User: The target is tRNA 2-thiouridine synthesizing protein A from Gammaproteobacteria. Where does this nanobody sit on it?

Target: MSDLSISPQVHLNTRGLYCPDPIMMLRQAIRKLNAGEVVEVIATDPSTSWDIPRFCTHMNHELLLQEEQLDEHRKKNYRYLVRKGGA

Starting nanobody: EVQLVESGGGLVKPGGSLRLSCAASGRTPSIGTMAWFRQAPGKEREFVSAIHRDGLILYADSVKGRFTISRDNAKNSLYLQMNSLRAEDTAVYYCAARPSPVITNIESQYDYWGQGTLVTVSS

In silico complex, binder last:
């Protein structure tokens, strides 16, 4: 587990979900945030490691963290922190 | 076109302290994130800590509270203050860097690597 000094406003648990669900949930959550607010995404779909950075670039949001960890069942989990950009 | 050189490794007793340094040269303004990794004998290389150019920091759970990463952008240098050292901290410590400001513990995402400095924690 990693220690960042940022407290996300929203926590999305997308474990067990596959494309396009994690990115759609991230998009929906970000629409409800103010600029500068942060959403955390937990995922198991490896495609998120490409999709989420691309989403941030295209929508002008800031990807702060892209992390891989093993859960208690030795399955890879991905963790992202995304800061909503100004609009 | 970024070169990284670690220093400060050595032999220390359990409970002791060491400070590692990493000097960066070359296209250093392009560096967004720097990190420390370590590799113990017979084990895979593992993440220790990373720091963003603007000071955001990530620590591995195994070192949190004992190690402090810092970065001097003017000197293009990365530091790791290691306190309360344990035998399990024995490893070769590597400095790594990447252009992206995205903080990550993913080894394959780092483009530039130093040659490593050996830290031995033993009685």
């Amino acid at each position: 587990m990693s220690d960042l000094s940022i407290s996300p406003q929203v926590h999305l648990n997308t474990r067990g979900l596959y494309c396009p669900d994690p990115i759609m949930m991230l998009r929906q959550a970000i629409r409800k945030l103010n600029a500068g607010e942060v959403v955390e995404v937990i995922a198991t779909d490896p495609s998120t490691s490409w999709d989420i950075p691309r989403f941030c670039t295209h929508m002008n949001h800031e990807l702060l963290l892209q992390e891989e960890q093993l859960d208690e069942h030795r399955k890879k989990n991905y963790r992202y922190l995304v800061r909503k950009g100004g609009a | 076109e970024v070169q990284l050189v670690e220093s400060g490794g050595g032999l220390v007793k359990p409970g002791g302290s060491l400070r590692l340094s990493c000097a960066a040269s070359g296209r250093t303004p392009s560096i967004g994130t720097m990190a420390w990794f370590r590799q113990a004998p017979g084990k895979e290389r593992e993440f220790v800590s990373a720091i963003h150019r603007d000071g955001l920091i990530l620590y591995a759970d195994s070192v949190k509270g004992r190690f402090t990463i810092s970065r001097d952008n003017a000197k293009n240098s990365l530091y790791l203050q290691m306190n309360s050292l344990r035998a399990e901290d024995t490893a070769v410590y590597y400095c790594a860097a990447r252009p992206s400001p995205v903080i990550t513990n993913i080894e394959s995402q780092y483009d530039y690597w130093g040659q490593g400095t050996l830290v031995t924690v033993s009685s």

Advisor: It sits along the target's strand from Leu63 to Glu68 and against its N-terminal loop, between Met1 and Ile6. Every structure and outcome here comes from a computed prediction of the interface, not from measurement. Numbering is sequential along each chain and follows no antibody scheme.

User: Call the best design so far the parent sequence. What does the binder candidate p.Leu58Ser/p.Val102Trp do?

Advisor: Leu58 in CDR2 rests against target Ser2 and Leu4, and Val102 in CDR3 against target Leu63 and Leu65. The candidate ranks lower. Ser58 only grazes the target, while Trp102 leaves Leu65, reaches target Pro53 and Leu64, and hydrogen-bonds to Gln66. These gains may not repay the lost packing.

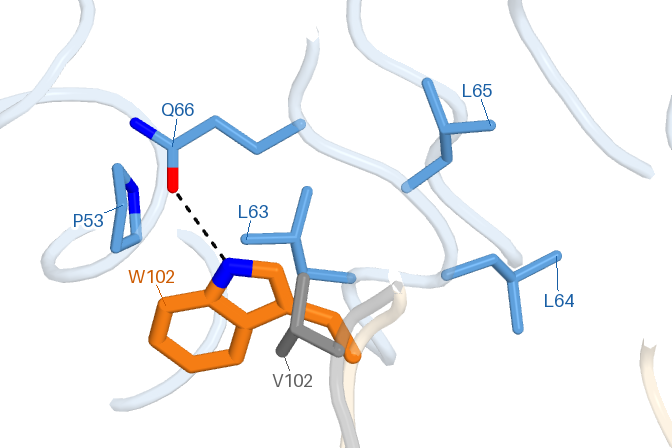
Here p.Val102Trp appears by target Pro53 and Leu63 to Gln66, with the old side chain gray, the new orange and the target blue. Dashes in these pictures mark polar contacts in a single prediction; the text goes by what most predictions agree on, which may be fewer bonds.

User: And p.Thr104Ser/p.Ile106Lys?

Advisor: In CDR3, Thr104 hydrogen-bonds to the target's Gln66 backbone and Ile106 leans on target Glu68. Predicted binding is worse. Ser104 loses that bond, and Lys106 forms a salt bridge with Glu68 but approaches target Lys76, where repulsion may offset the gain.

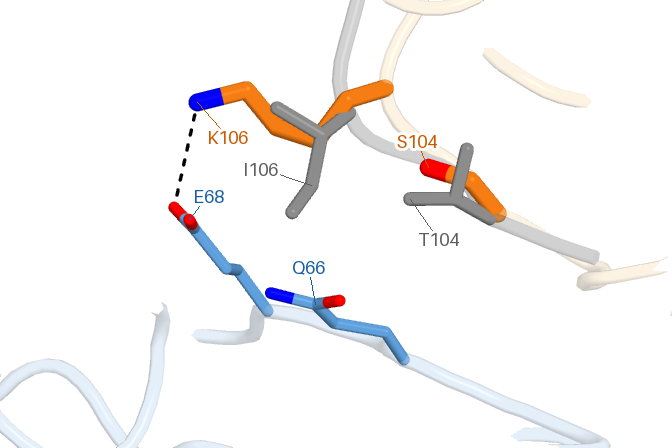
The p.Thr104Ser/p.Ile106Lys pair beside target Gln66 and Glu68.

User: What about p.Ile57Met/p.Leu58Asn?

Advisor: In CDR2, Ile57 skims target Asp3 and Leu4, while Leu58 contacts Ser2 and Leu4. This ranks lower. Met57 meets Leu4, and Asn58 touches target Leu65 and hydrogen-bonds to Glu67. However, the binder shifts, parting its Leu56 from Leu4 and its framework Asp61 from target Met1, which plausibly costs more.

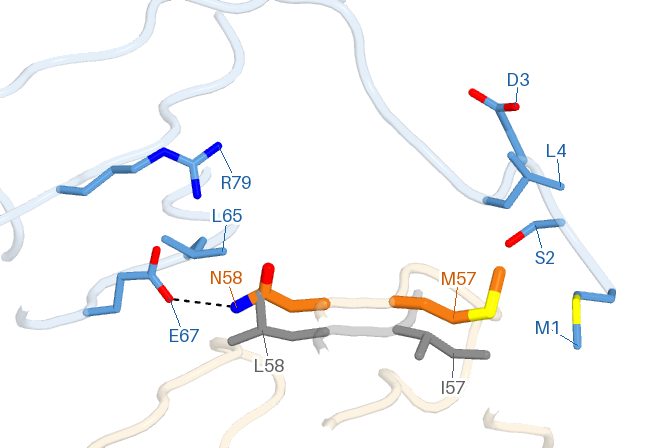
The p.Ile57Met/p.Leu58Asn pair with target Met1 to Leu4, Leu65 and Glu67.

User: How does p.Leu56Val/p.Asn105Tyr fare?

Advisor: CDR2's Leu56 nestles against target Leu4 and Ile6. CDR3's Asn105 contacts target Glu67 and hydrogen-bonds to the Glu68 backbone. The candidate ranks far lower, with no reliable placement. Valine's shorter reach or tyrosine's bulk could be responsible.

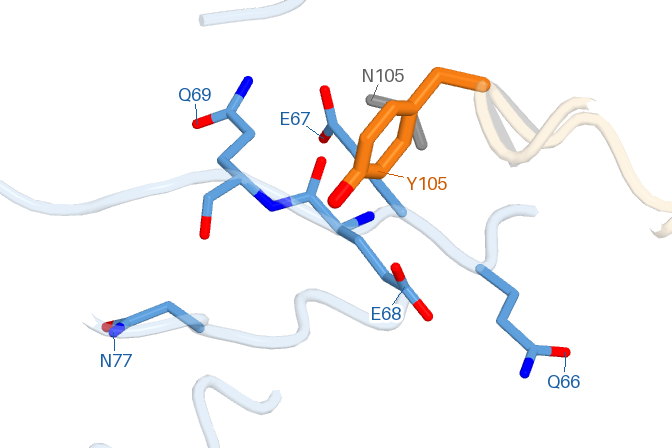
The p.Asn105Tyr substitution overlaid on the parent's pose, near target Gln66 to Gln69.

User: And p.Leu58Asn/p.Ile106Tyr?

Advisor: Leu58 lies against target Ser2 and Leu4, and Ile106 against target Glu68. This is predicted to bind far worse. Its position is too uncertain for contacts to explain why.

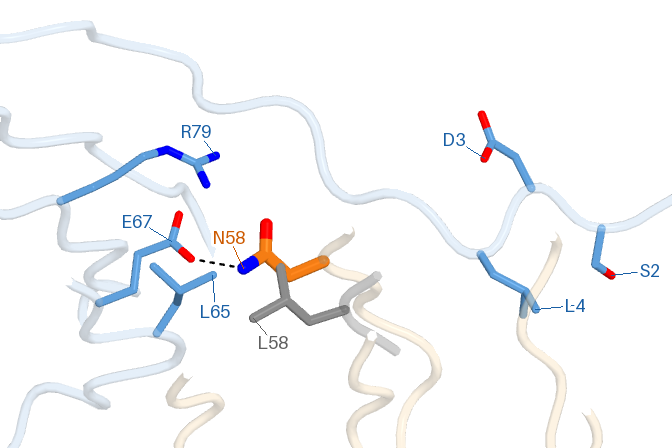
The p.Leu58Asn substitution near target Ser2 to Leu4, Leu65 and Glu67.

User: What happens with p.Leu56Phe/p.Leu58Ile?

Advisor: Together these leucines cover target Ser2, Leu4 and Ile6. The pair ranks lower. Phe56 touches target Ile6, Leu64 and Leu65, Ile58 also meets Leu65, and the binder's framework Lys64 loses its salt bridge to target Asp3. Trading loop contacts for strand contacts seems unfavorable.

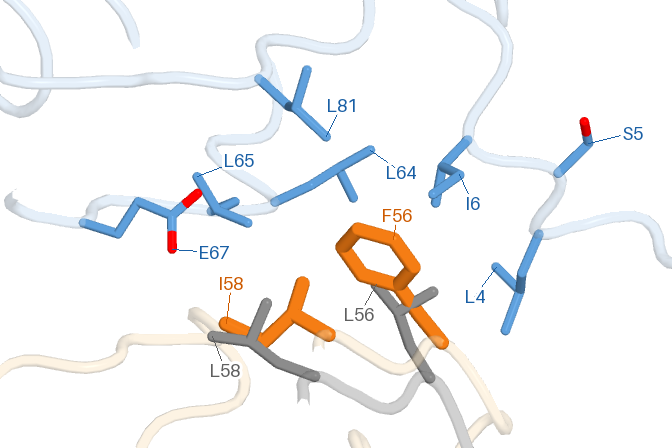
The p.Leu56Phe/p.Leu58Ile pair among target Leu4, Ile6, Leu64 and Leu65.

User: What about p.Val102Met/p.Gln109Leu?

Advisor: Val102 touches target Leu63 and Leu65, while CDR3's Gln109 has no consistent partner. This ranks higher and becomes the parent sequence. Met102 keeps both leucines and adds target Gln66, which Leu109 brushes. The extra packing may help, though neither substitution is tested alone.

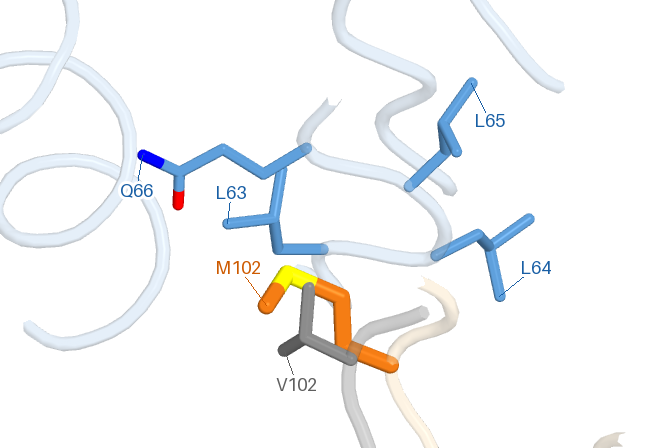
The p.Val102Met substitution against target Leu63 to Gln66.

User: And p.Tyr59Arg/p.Ile106Gln?

Advisor: CDR2's Tyr59 grazes target Ser2, and Ile106 now rests on target Gln66 and Glu68. The candidate is predicted to bind worse. Arg59 makes a backbone hydrogen bond with target Asp3, and Gln106 hydrogen-bonds to Gln66 while retaining Glu68, so the contacts leave the decline unexplained.

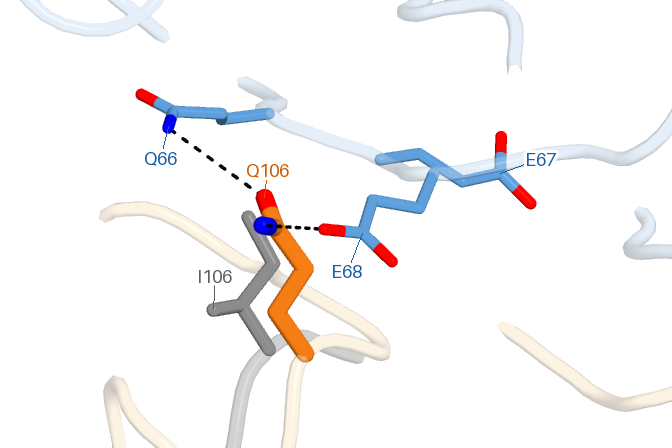
The p.Ile106Gln substitution beside target Gln66 to Glu68.

User: How about p.Pro101His/p.Asn105Lys?

Advisor: CDR3's Pro101 makes no lasting contact, whereas Asn105 engages target Glu67 and the Glu68 backbone. The ranking is far lower, and no dependable pose emerges. Losing proline may loosen the loop, or lysine may be unable to reproduce asparagine's hydrogen bond.

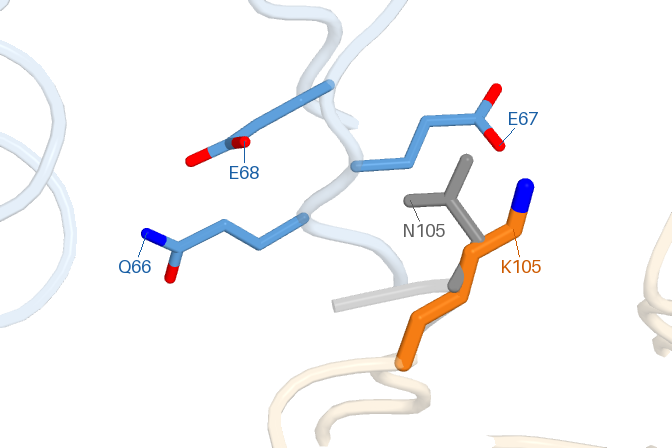
The p.Asn105Lys substitution near target Gln66 to Glu68.

User: What does p.Tyr59Thr/p.Ile103Pro do?

Advisor: Tyr59 skims target Ser2. CDR3's Ile103 touches target Leu65 and pairs backbone to backbone with Leu64 and Gln66. Predicted binding is far worse, with the placement unresolved. Proline lacks an amide hydrogen, so it probably disrupts the pairing, although Thr59 may contribute.

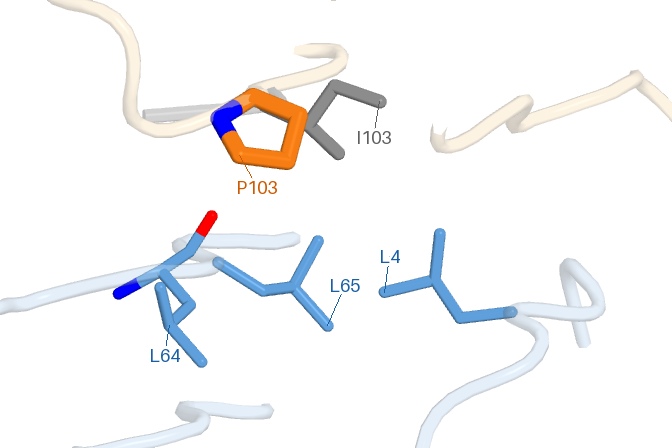
The p.Ile103Pro substitution overlaid on the parent's pose, by target Leu4, Leu64 and Leu65.

User: And p.Ile103Leu/p.Ile106Val?

Advisor: Ile103 makes that strand pairing, and Ile106 contacts target Gln66 and Glu68. This candidate is predicted to bind better, and both substitutions carry forward. Leu103 preserves the backbone bonds, while Val106 keeps only Glu68. The side chains may fit more comfortably, but no new contact accounts for the gain.

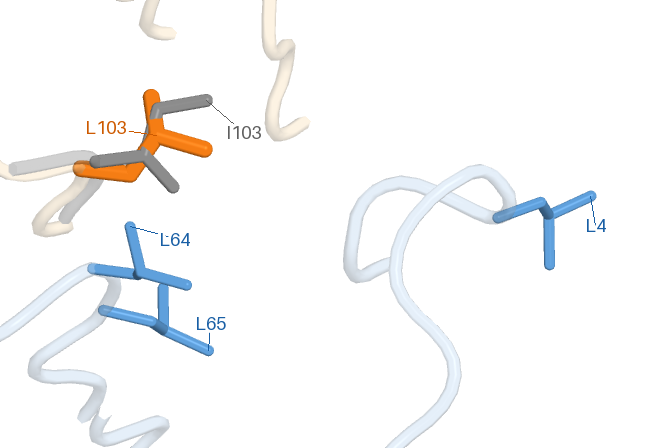
The p.Ile103Leu substitution with target Leu4, Leu64 and Leu65.

User: What about p.Val106Ala/p.Leu109Ile?

Advisor: Val106 sits against target Glu68, and Leu109 brushes target Gln66. The result ranks far lower. Both contacts persist, but binder Asp54 now lies near target Glu62. That repulsion, or alanine's smaller surface, might contribute, though neither clearly explains so large a drop.

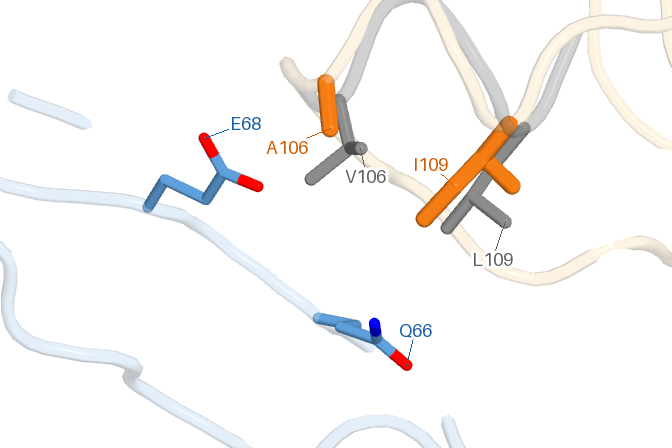
The p.Val106Ala/p.Leu109Ile pair beside target Gln66 and Glu68.

User: How does p.His52Thr/p.Met102Thr fare?

Advisor: CDR2's His52 has no stable target contact, while Met102 touches target Leu63, Leu65 and Gln66. This ranks higher and is the new parent sequence. Thr102 keeps both leucines and hydrogen-bonds to the Leu63 backbone, plausibly securing the strand further. Thr52 still lacks a steady partner but could help indirectly.

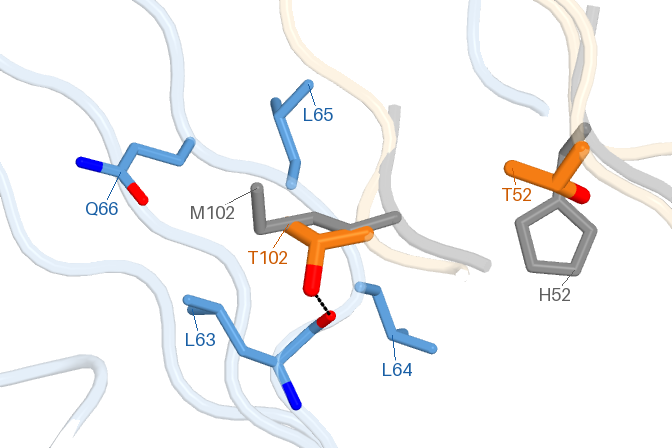
The p.His52Thr/p.Met102Thr pair with target Leu63 to Gln66.

User: And p.Thr104Ala/p.Asn105Asp?

Advisor: Thr104 and Asn105 hydrogen-bond to the target backbone at Gln66 and Glu68. The candidate is predicted to bind far worse and cannot be placed with confidence. Alanine removes a hydroxyl and aspartate would bring negative charge beside target glutamates, so either could hurt.

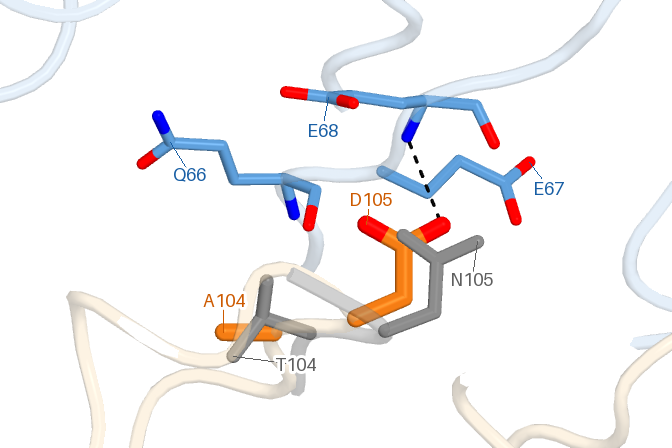
The p.Thr104Ala/p.Asn105Asp pair near target Gln66 to Glu68.

User: What happens with p.Asn105Ser/p.Val106Thr?

Advisor: Asn105 holds target Glu67 and the Glu68 backbone, and Val106 also touches Glu68. This ranks far lower. Ser105 contacts target Met1 and hydrogen-bonds to Glu67, while Thr106 takes over bonding to the Glu68 backbone. Binder Leu56 and Leu103 lose target Ile6 and Leu65 respectively, suggesting the rearrangement costs hydrophobic packing.

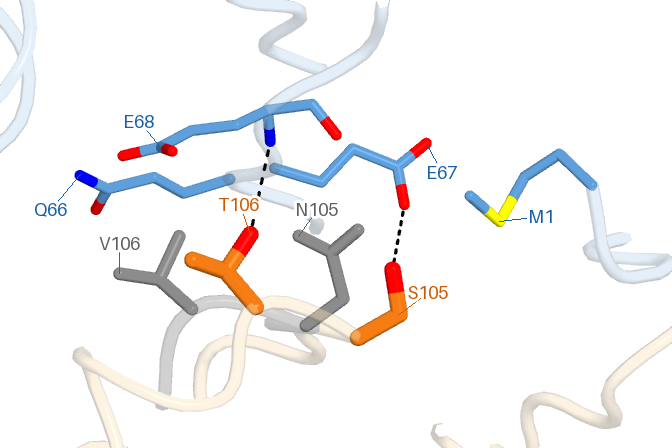
The p.Asn105Ser/p.Val106Thr pair with target Met1 and Gln66 to Glu68.

User: How about p.Leu58Ile/p.Thr102Ala?

Advisor: Leu58 now contacts target Ser2, and Thr102 engages target Leu63 and Leu65. Predicted binding is worse. Ile58 moves to Leu65, and Ala102 retains only Leu63, without the hydrogen bond. Losing either the loop contact or threonine's hold could matter.

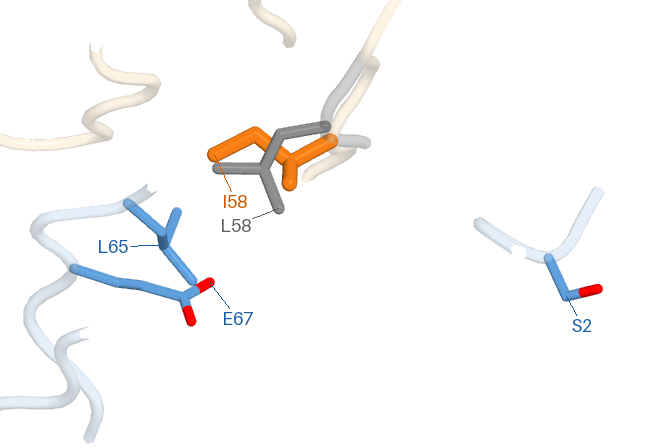
The p.Leu58Ile substitution among target Ser2, Leu65 and Glu67.

User: And p.Ile57Met/p.Asn105Lys?

Advisor: Ile57 lightly touches target Leu4, while Asn105 meets target Glu67 and bonds to the Glu68 backbone. The candidate ranks far lower, without a trustworthy pose. Both candidates carrying Lys105 fare alike, hinting that opposite charge cannot replace asparagine's fit.

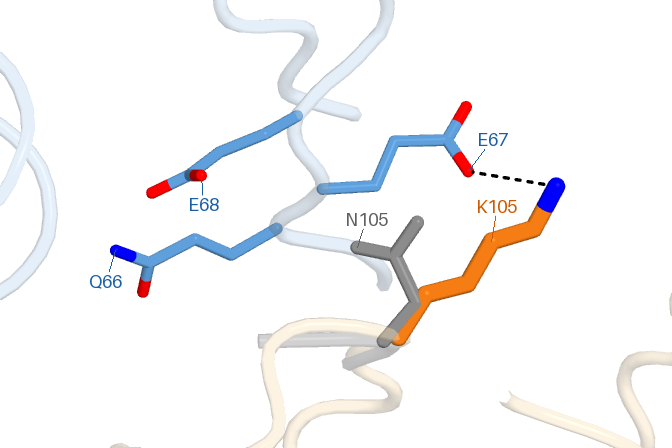
The p.Asn105Lys substitution beside target Gln66 to Glu68.

User: What does p.Leu56Asp/p.Leu103Ile do?

Advisor: Leu56 rests on target Ile6. Leu103 touches target Leu4 and Leu65 and pairs with the strand. This is predicted to bind far worse. The binder moves, and neither new residue holds a steady contact. Since earlier parents accommodate Ile103, placing charged Asp56 by a hydrophobic patch is the likelier cause.

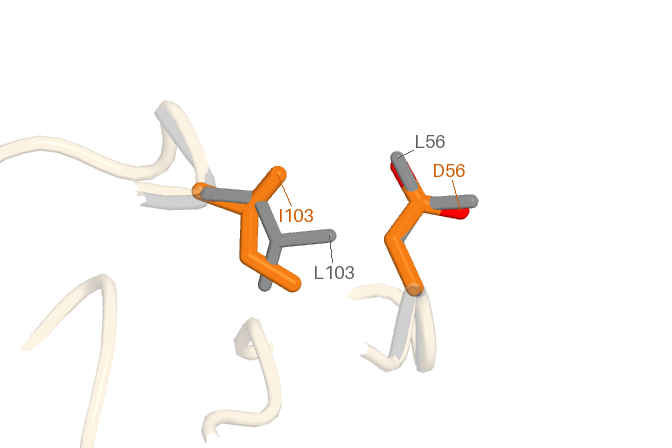
The p.Leu56Asp/p.Leu103Ile pair, with the parent overlaid on the new pose and no target residue close enough to draw.

User: What about p.Leu103Tyr/p.Leu109Tyr?

Advisor: Leu103 lies against target Leu4 and Leu65, and Leu109 grazes target Gln66. The ranking is far lower. Yet Tyr103 keeps the packing and backbone bonds and also presses on target Leu64, while Tyr109 hydrogen-bonds to Gln66. Crowding is possible, but the contacts do not explain the fall.

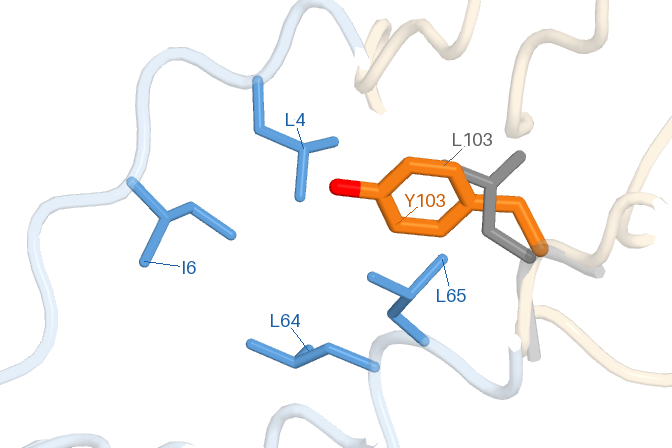
The p.Leu103Tyr substitution among target Leu4, Ile6, Leu64 and Leu65.

User: Which design ranks highest overall?

Advisor: The one carrying p.His52Thr/p.Val102Thr/p.Ile103Leu/p.Ile106Val/p.Gln109Leu ranks far higher than the start, and its interface is confidently predicted.

Its sequence: EVQLVESGGGLVKPGGSLRLSCAASGRTPSIGTMAWFRQAPGKEREFVSAITRDGLILYADSVKGRFTISRDNAKNSLYLQMNSLRAEDTAVYYCAARPSPTLTNVESLYDYWGQGTLVTVSS

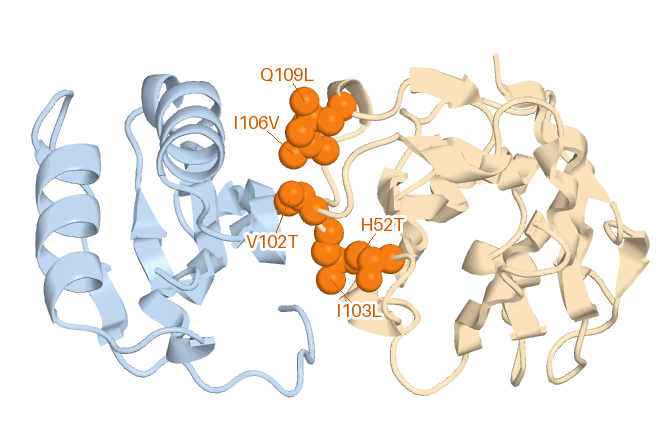
The whole final complex, with the target pale blue, the binder pale orange and side chains differing from the start as orange spheres.

User: What does this target want from a binder?

Advisor: The predictions favor a CDR3 that runs along the target strand and hydrogen-bonds to its backbone. On the binder, that means threonine at 102 for both packing and a hydrogen bond, leucine at 103 with its backbone free to pair, neutral polar Thr104 and Asn105, and a compact hydrophobic valine at 106. They also favor holding the target's N-terminal loop with binder Leu56 and Leu58, supported by framework Asp61 and Lys64.

They disfavor candidates with proline or tyrosine at 103, aspartate at 56, alanine at 106, or any tested replacement of Leu58, Thr104 or Asn105. Because the substitutions come in pairs, these preferences for single positions remain inferences.